Shaping a nanobody for a Zn-ribbon OB-fold protein

The problem at this site is how to cover a largely nonpolar surface while accommodating the hydroxyls and backbone groups scattered across it. The target is a Zn-ribbon domain-containing OB-fold protein from Rhodoligotrophos, possibly just one domain of it, and it presents aromatic side chains on strands bordered by proline-bearing loops. All structures and binding effects here are computed, not measured.

Target sequence: MNVQTAEETAIQSLAGDAIARGSDGRPVLIGGECGHCGGQMFPRAPVCPACMSEDMRPLELPREGIVYAFTTAHVGPAHWHKPFMVGYVDLPNGVRVFSHLRGEGLRIGDTVQLASGELGRDADGMPIMSFVFQPVERA

Starting nanobody: EVQLQASGGGLVQAGGSLRLSCAASRSIDDFLFTGWYRQAPGKQRELVASILIDGIKLYPDSVKGRFAISRDNAENTVYLQMNSLKPEDTAVYYCNTLTFDFRNFWGQGTQVTVSS

A model of the two together, with the target as the first chain:
């Protein structure tokens, strides 16, 4: 077990059921799809906002997307590292995900991929882990 | 939990204006964003405005320059000012927020109808 893999597998439930571990050991986002109207979203809501159906099914989302917009925030929850980047990522299936964003020189329109990342440390010094989107790594 | 109450919809002539309100049951300082979405019959829900935790405002090109999002932290309310309305703006409008623990909350929709 290496340190990075252990941290990835220990992603805290900060995002609840919105993130899972794929068969390849990498994180995958779990959105929602309404079984009545087909509306898709992230995170999954318990009731479809369009048709009020409670048939909200889990939907595995693509791992890569395009940065639609982002900002560098200087305020946020206690114990989160500051400043931090957050914004919207457009996935190929049409779902727009709000996420932490990483990467030096990040620009609107960049291709980014899902990863795990440390958002901060709690009062005991333990990592607060969640999902992030970051530039696609090259071979 | 977070309750969101959207209001201010109605019937308006093309070229007119409406102001939507989204009142939150807790401090909007605790939200990563508050956004307005709309959905017309047979279409996908689309974002029309978002205000992020740092106050940055985002709009798609279809409404940029016509819609303005703002917030009043003392009233825990987010507003959408819609100007120069067009018939294609006819839709049910929803407000939405994401909390720091990534929980997704939606208000009830409010109908906006723009007559030609």
């Amino acid at each position: 077990m290496n340190v990075q893999t252990a941290e990835e597998t220990a992603i805290q439930s900060l995002a609840g059921d919105a993130i899972a571990r794929g068969s390849d050991g990498r994180p995958v986002l779990i959105g929602g799809e309404c079984g009545h109207c087909g509306g898709q979203m992230f995170p999954r809501a318990p009731v479809c906002p369009a048709c009020m159906s409670e048939d909200m099914r889990p939907l595995e989302l693509p791992r890569e997307g395009i940065v639609y917009a982002f900002t560098t925030a200087h305020v946020g929850p206690a114990h989160w590292h500051k400043p931090f980047m957050v914004g919207y990522v457009d996935l190929p299936n049409g779902v727009r995900v709000f996420s932490h964003l990483r990467g030096e020189g990040l620009r609107i329109g960049d291709t980014v991929q899902l990863a795990s990342g440390e958002l901060g440390r709690d009062a005991d010094g333990m990592p607060i882990m969640s999902f992030v989107f970051q530039p696609v790594e090259r071979a | 939990e977070v309750q969101l109450q959207a209001s201010g919809g109605g019937l308006v002539q093309a070229g007119g204006s409406l102001r939507l309100s989204c009142a939150a049951s807790r401090s909007i300082d605790d939200f990563l964003f508050t956004g307005w979405y709309r959905q017309a019959p047979g279409k996908q829900r689309e974002l029309v405005a978002s205000i992020l935790i740092d106050g940055i405002k985002l709009y798609p090109d279809s409404v940029k320059g016509r819609f303005a999002i703002s917030r009043d932290n003392a009233e825990n309310t987010v507003y959408l000012q819609m100007n120069s309305l067009k018939p294609e703006d006819t839709a049910v409008y929803y407000c939405n927020t994401l909390t720091f623990d990534f929980r997704n909350f939606w208000g009830q929709g409010t109908q906006v109808t723009v007559s030609s």

Numbering is sequential along each chain, with no antibody scheme applied. Each trial alters the template, meaning the best design so far, and is compared with it. Substitutions are always in the binder.

Trial 1 is F33I+L98F. Phe33 in CDR1 rests against the target's Tyr88 and Phe98, and Leu98 in CDR3 against the target's Pro43 and Phe98. By the model, the variant is far less likely to bind, and no reliable pose emerges. Both replacements are hydrophobic, so shape may matter here, though either could be responsible.

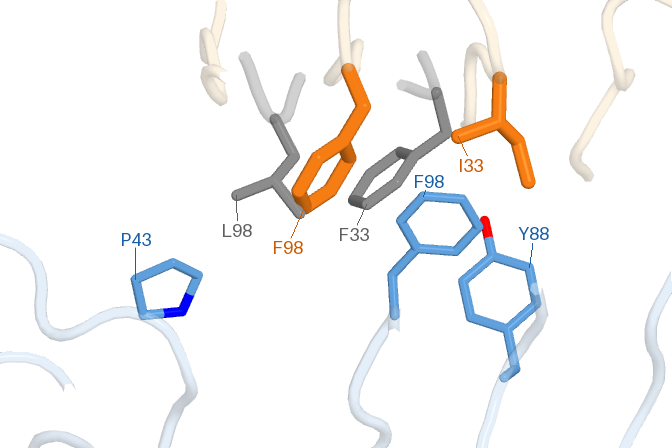
F33I+L98F near target Pro43, Tyr88 and Phe98, with old side chains gray, new ones orange and target residues blue. The close-ups each come from a single predicted structure, whose polar contacts are dashed; the text follows the consensus of the predictions, so the two can differ.

Trial 2, N104A, removes a CDR3 amide that touches the target's Pro43 and hydrogen-bonds to its backbone. The model finds binding more likely, and this becomes the template. Ala104 keeps the proline contact without the hydrogen bond, suggesting that a compact fit is worth more here than the polar interaction.

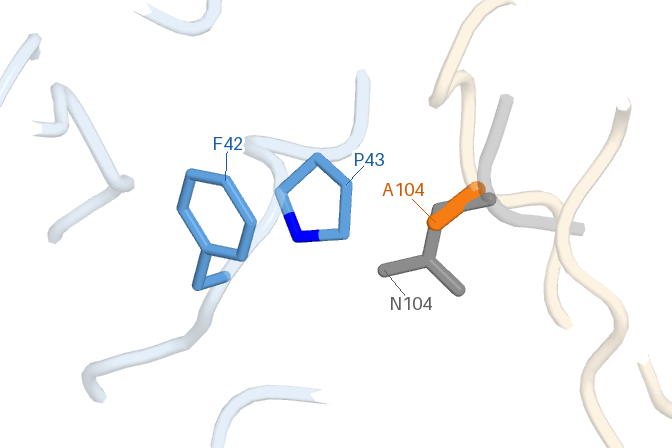
N104A beside target Phe42 and Pro43.

Trial 3 tries F33Y+L98N. Both old residues touch the target's Phe98, and Leu98 also meets its Pro43. Binding becomes far less likely in the model, which cannot place the nanobody with confidence. Polar groups may be costly to bury against this aromatic ring, but the two effects cannot be separated.

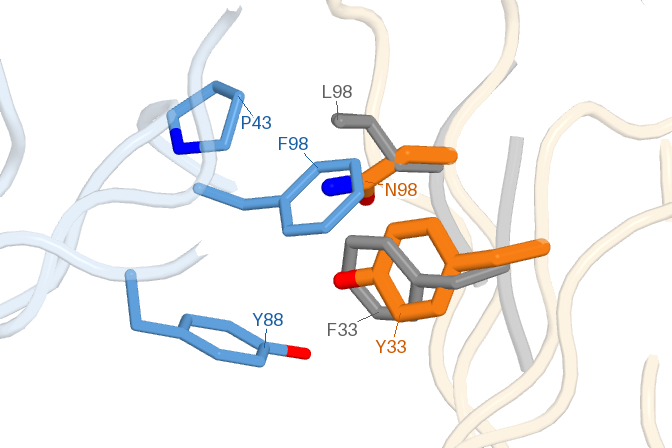
F33Y+L98N with target Pro43, Tyr88 and Phe98.

Trial 4, I53V, shortens a CDR2 residue that only grazes the target's Val75 and Gly76. The prediction is a design much less likely to bind, with no dependable pose. Such light contacts do not explain so large an effect.

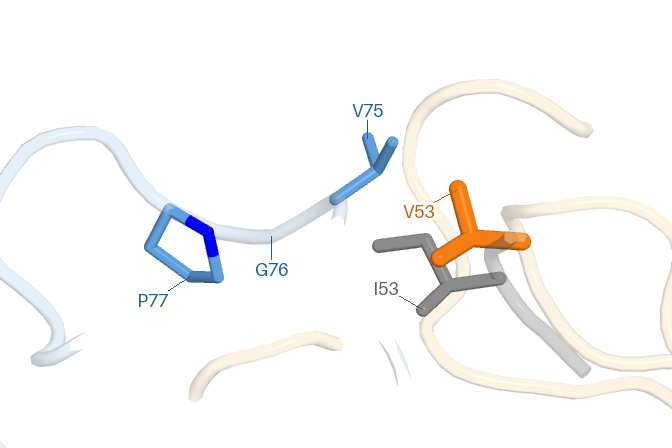
I53V near target Val75, Gly76 and Pro77.

Trial 5 combines F33L+I56Y. Phe33 lies on the target's Phe98, and Ile56 in CDR2 on its Thr71. This pair is more likely to bind, by the model, and both substitutions are carried forward. Leu33 reaches the target's Tyr88 as well as its Phe98, while Tyr56 stays on the threonine. Leucine may fit between the rings more easily, although the gain belongs to the pair.

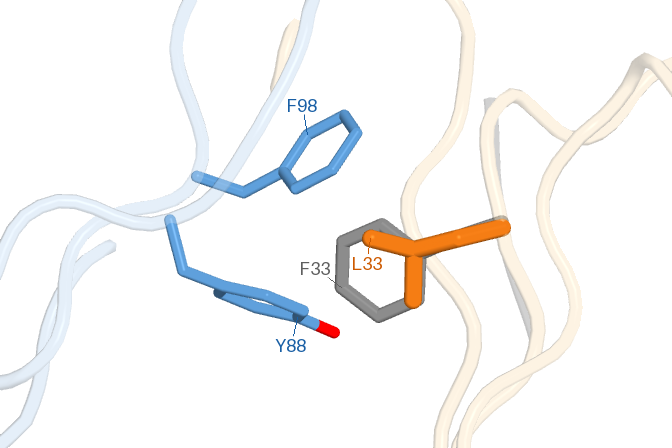
F33L with target Tyr88 and Phe98.

Trial 6, A104F, puts a ring where alanine touches the target's Pro43. The modelled likelihood of binding drops sharply. The new ring still meets the proline, but the binder's Leu98 no longer does. I infer that bulk here crowds out a neighbour, consistent with the earlier benefit of alanine.

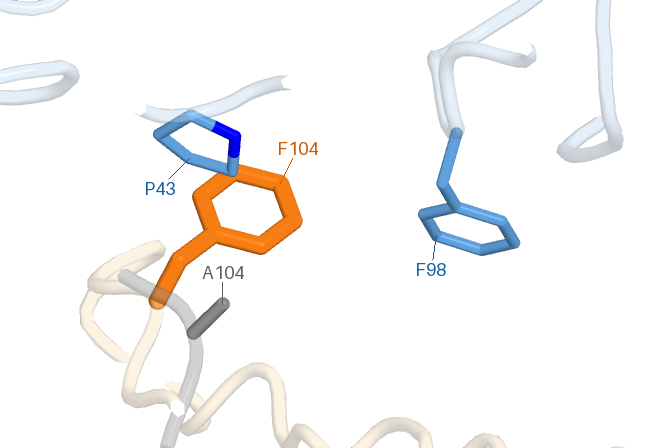
A104F with target Pro43 and Phe98.

Trial 7 is F102S+A104I. Phe102 in CDR3 sits against the target's His100 and Phe131, and Ala104 against its Pro43. The model makes this variant far less likely to bind. Ser102 merely brushes the target's Leu14, Pro43 and Phe131, Ile104 touches its Pro43 and Ala45, and the binder's Ser50 loses its packing against target Tyr88. Lost aromatic surface and renewed crowding could both contribute.

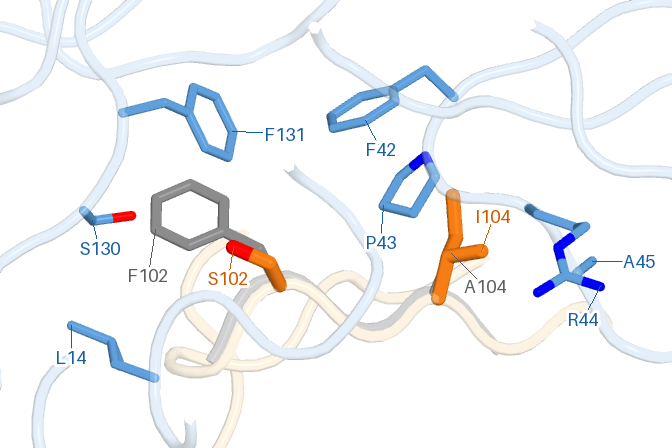
F102S+A104I among target Leu14, Pro43, Ala45 and Phe131.

Trial 8 makes L32T+S50T. Leu32 in CDR1 contacts the target's Trp80 and Phe98, while Ser50 in CDR2 touches and hydrogen-bonds to its Tyr88. The result is a design much less likely to bind, according to the model. Thr50 preserves both interactions and the binder's Phe100 picks up target Gly76, but Thr32 hardly reaches target Phe98 and leaves the tryptophan. Suspicion therefore falls on the shortened residue 32.

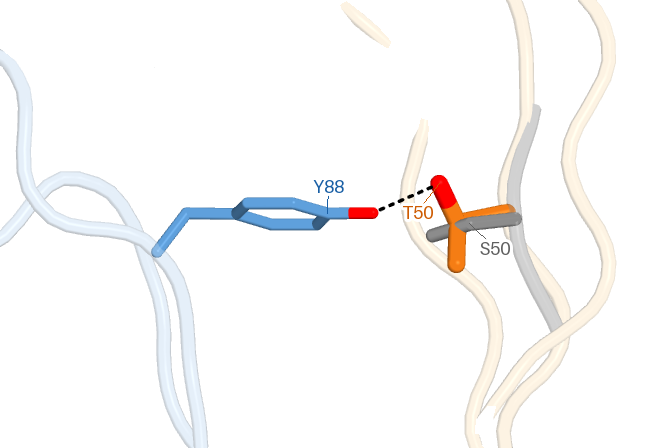
S50T beside target Tyr88.

In trial 9, Y56T+A104E, the old residues touch the target's Thr71 and Pro43, respectively. Binding is predicted to be less likely. Thr56 nevertheless gains a hydrogen bond to that threonine, Glu104 retains the proline contact, and the binder's Arg45 bonds to the backbone of target Pro49. These bonds may not repay losing a ring and placing a charge against proline.

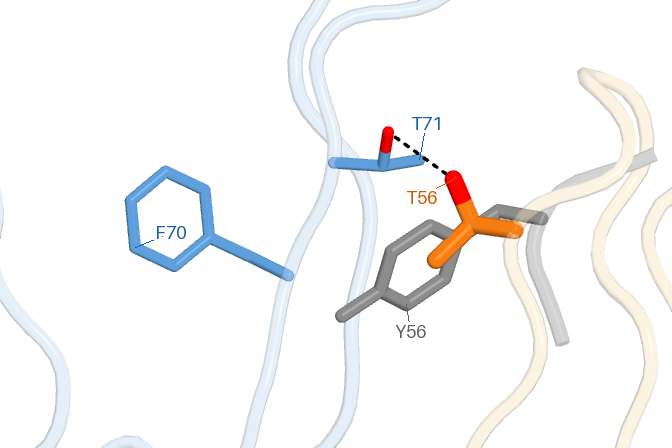
Y56T near target Phe70 and Thr71.

Trial 10, L32V+S50G, trims the leucine lying on the target's Trp80 and Phe98 and removes the hydroxyl bonded to its Tyr88. The model judges binding far less likely and settles on no convincing pose. Valine may lack the necessary reach, as threonine seemed to, and glycine cannot supply the side-chain hydrogen bond.

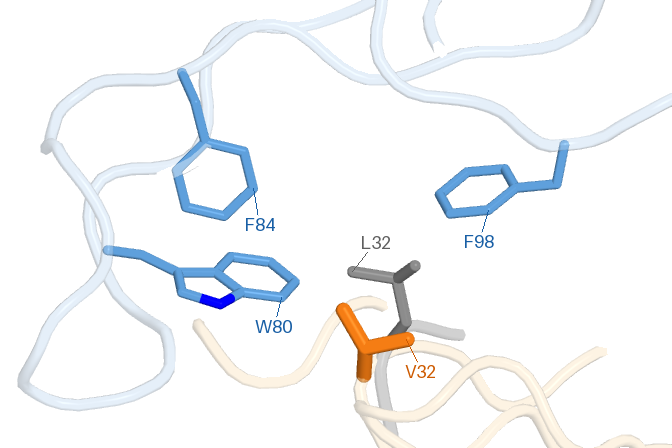
L32V with target Trp80, Phe84 and Phe98.

Trial 11 introduces I53T+L98E, where Ile53 contacts the target's Val75 and Leu98 its Pro43 and Phe98. The computed chance of binding falls steeply. Both new residues barely reach those partners, and added contacts, from the binder's Phe102 to target Leu119 and from its Gln108 to target Met52, do not compensate. Polar replacements probably suit these nonpolar patches poorly, especially a carboxylate.

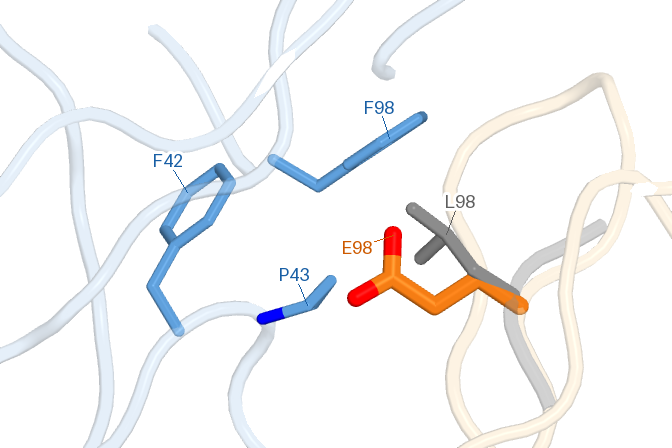
L98E near target Phe42, Pro43 and Phe98.

Trial 12 is D54L+L98F. Asp54 in CDR2 hydrogen-bonds to the target's Thr71 and touches its Ala73, while Leu98 spans the target's Pro43 and Phe98. By the model, this design is much less likely to bind. Leu54 meets the target's Ala73 and Val75 without the bond, and the new ring keeps leucine's partners. Elsewhere some contacts form, but the binder's Leu52 leaves target Phe98 and its Phe100 leaves target Trp80, hinting that extra bulk rearranges the interface.

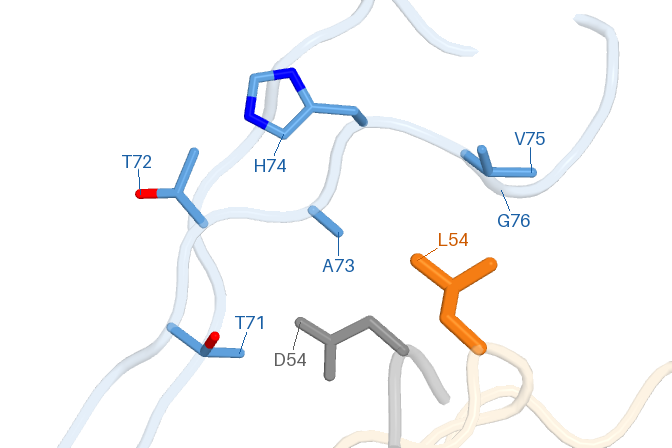
D54L along target Thr71, Ala73 and Val75.

Trial 13, Y56Q+L98F, replaces the tyrosine on the target's Thr71 and the leucine on its Pro43 and Phe98. Binding comes out far less likely in the prediction. Gln56 only skims the target's Phe70 and Thr71, and although the binder's framework gains contacts, its Leu52 and Phe100 lose the same partners as in trial 12. That repetition implicates the shared L98F, without isolating it.

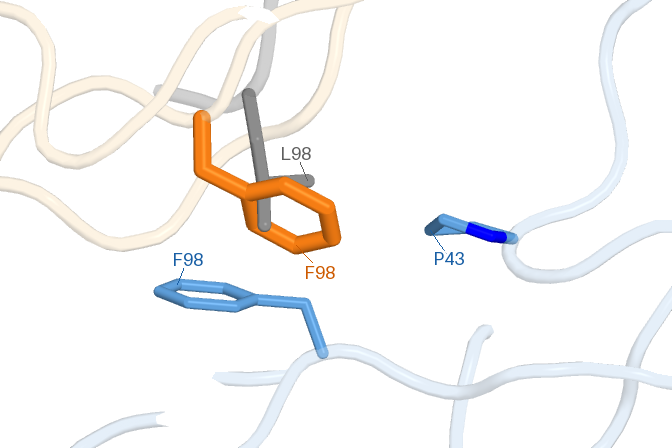
L98F with target Pro43 and Phe98.

Trial 14 pairs D54K+L58T in CDR2. Asp54 bonds to the target's Thr71 and touches its Ala73, and Leu58 covers its Ala69 and Tyr88. The variant is far less likely to bind, by the model, and has no trustworthy pose. Either the reversed charge or the reduced cover over the tyrosine could account for this.

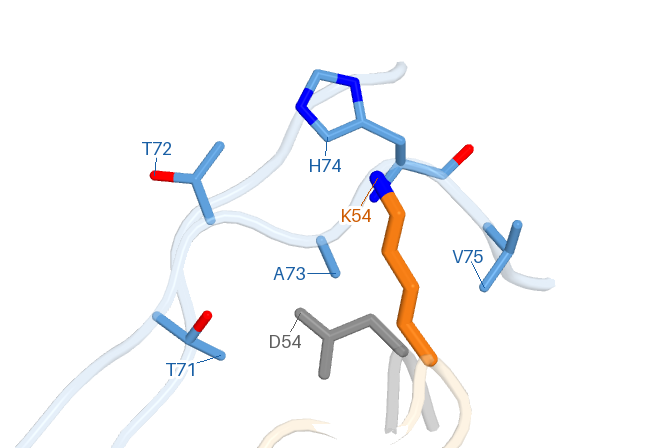
D54K, laid onto the earlier design's pose, near target Thr71, Ala73 and Val75.

Trial 15 is I53V+D101S. Ile53 now rests on the target's Val75, and Asp101 in CDR3 lightly touches its Leu14 and Ala15. The model rates binding less likely. Both replacements keep their contacts, yet the binder's Leu32 loses target Trp80 and its Ser50 stops packing against target Tyr88. Together with trial 4, this suggests that Ile53 helps position the surrounding loops.

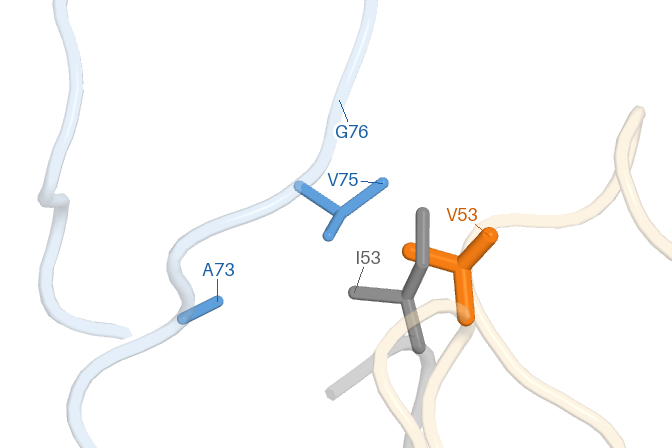
I53V beside target Ala73, Val75 and Gly76.

Trial 16, L52K, changes a CDR2 leucine lying against the target's Phe98. Predicted binding becomes much less likely, and no pose is assigned with confidence. The probable cost is burying a charged amine in the hydrophobic centre of the interface.

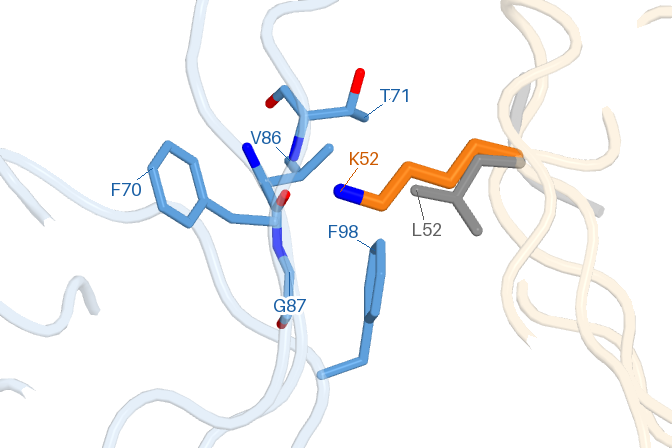
L52K, laid onto the earlier design's pose, near target Val86 and Phe98.

Trial 17 makes K57A+L58M in CDR2. Lys57 has no persistent target contact, while Leu58 touches the target's Ala69 and Tyr88. The model finds this design more likely to bind, so it becomes the template. Ala57 also stays clear of the target, Met58 keeps only the tyrosine, and the binder's Leu52 gains target Val86. Flexible methionine may let the loop settle closer, though removing the lysine could also help.

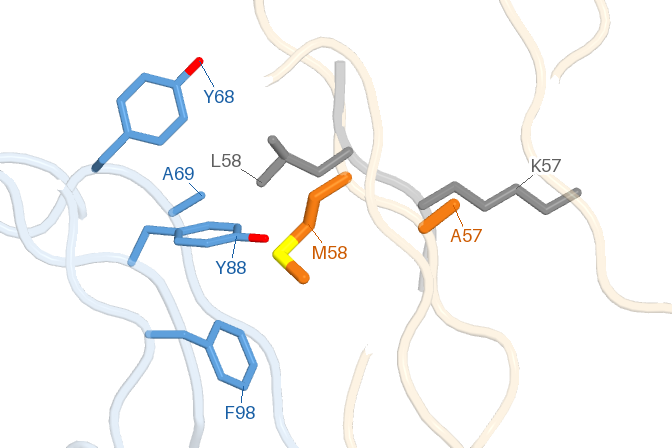
L58M and K57A near target Ala69, Tyr88 and Phe98.

The best design overall carries F33L+I56Y+K57A+L58M+N104A. Its modelled interface is confident, and it is predicted to be far more likely to bind than the starting nanobody.

Final sequence: EVQLQASGGGLVQAGGSLRLSCAASRSIDDFLLTGWYRQAPGKQRELVASILIDGYAMYPDSVKGRFAISRDNAENTVYLQMNSLKPEDTAVYYCNTLTFDFRAFWGQGTQVTVSS

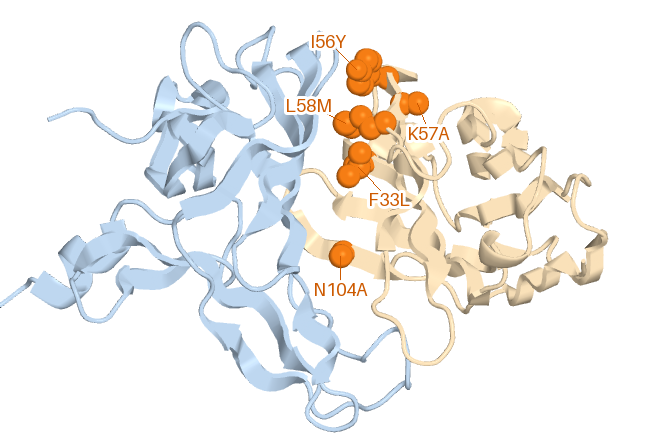
The final complex, with the target pale blue, the binder pale orange and side chains that differ from the start as orange spheres.

The predictions favor a closely fitted aliphatic cluster around the target's Phe98, supplied by binder leucines 32, 33, 52 and 98. The target's Tyr88 takes nonpolar cover from the binder's Leu33, Leu47 and Met58, plus a hydrogen bond from Ser50. Around this centre, the favored arrangement has the binder's Ile53 on target Val75, Tyr56 on target Thr71, Phe100 on target Pro77 and Trp80, Phe102 on target His100 and Phe131, and a small Ala104 beside target Pro43.

On the binder, the predictions argue against charge at 52, bulk at 104 and shortening 53. With less certainty, because those substitutions came in pairs, they also discourage smaller residues at 32 or 102, replacing Asp54, and aromatic or polar residues at 98. Added hydrogen bonds or peripheral contacts are not enough in these models, and the preference is for side chains that fit without displacing their neighbours.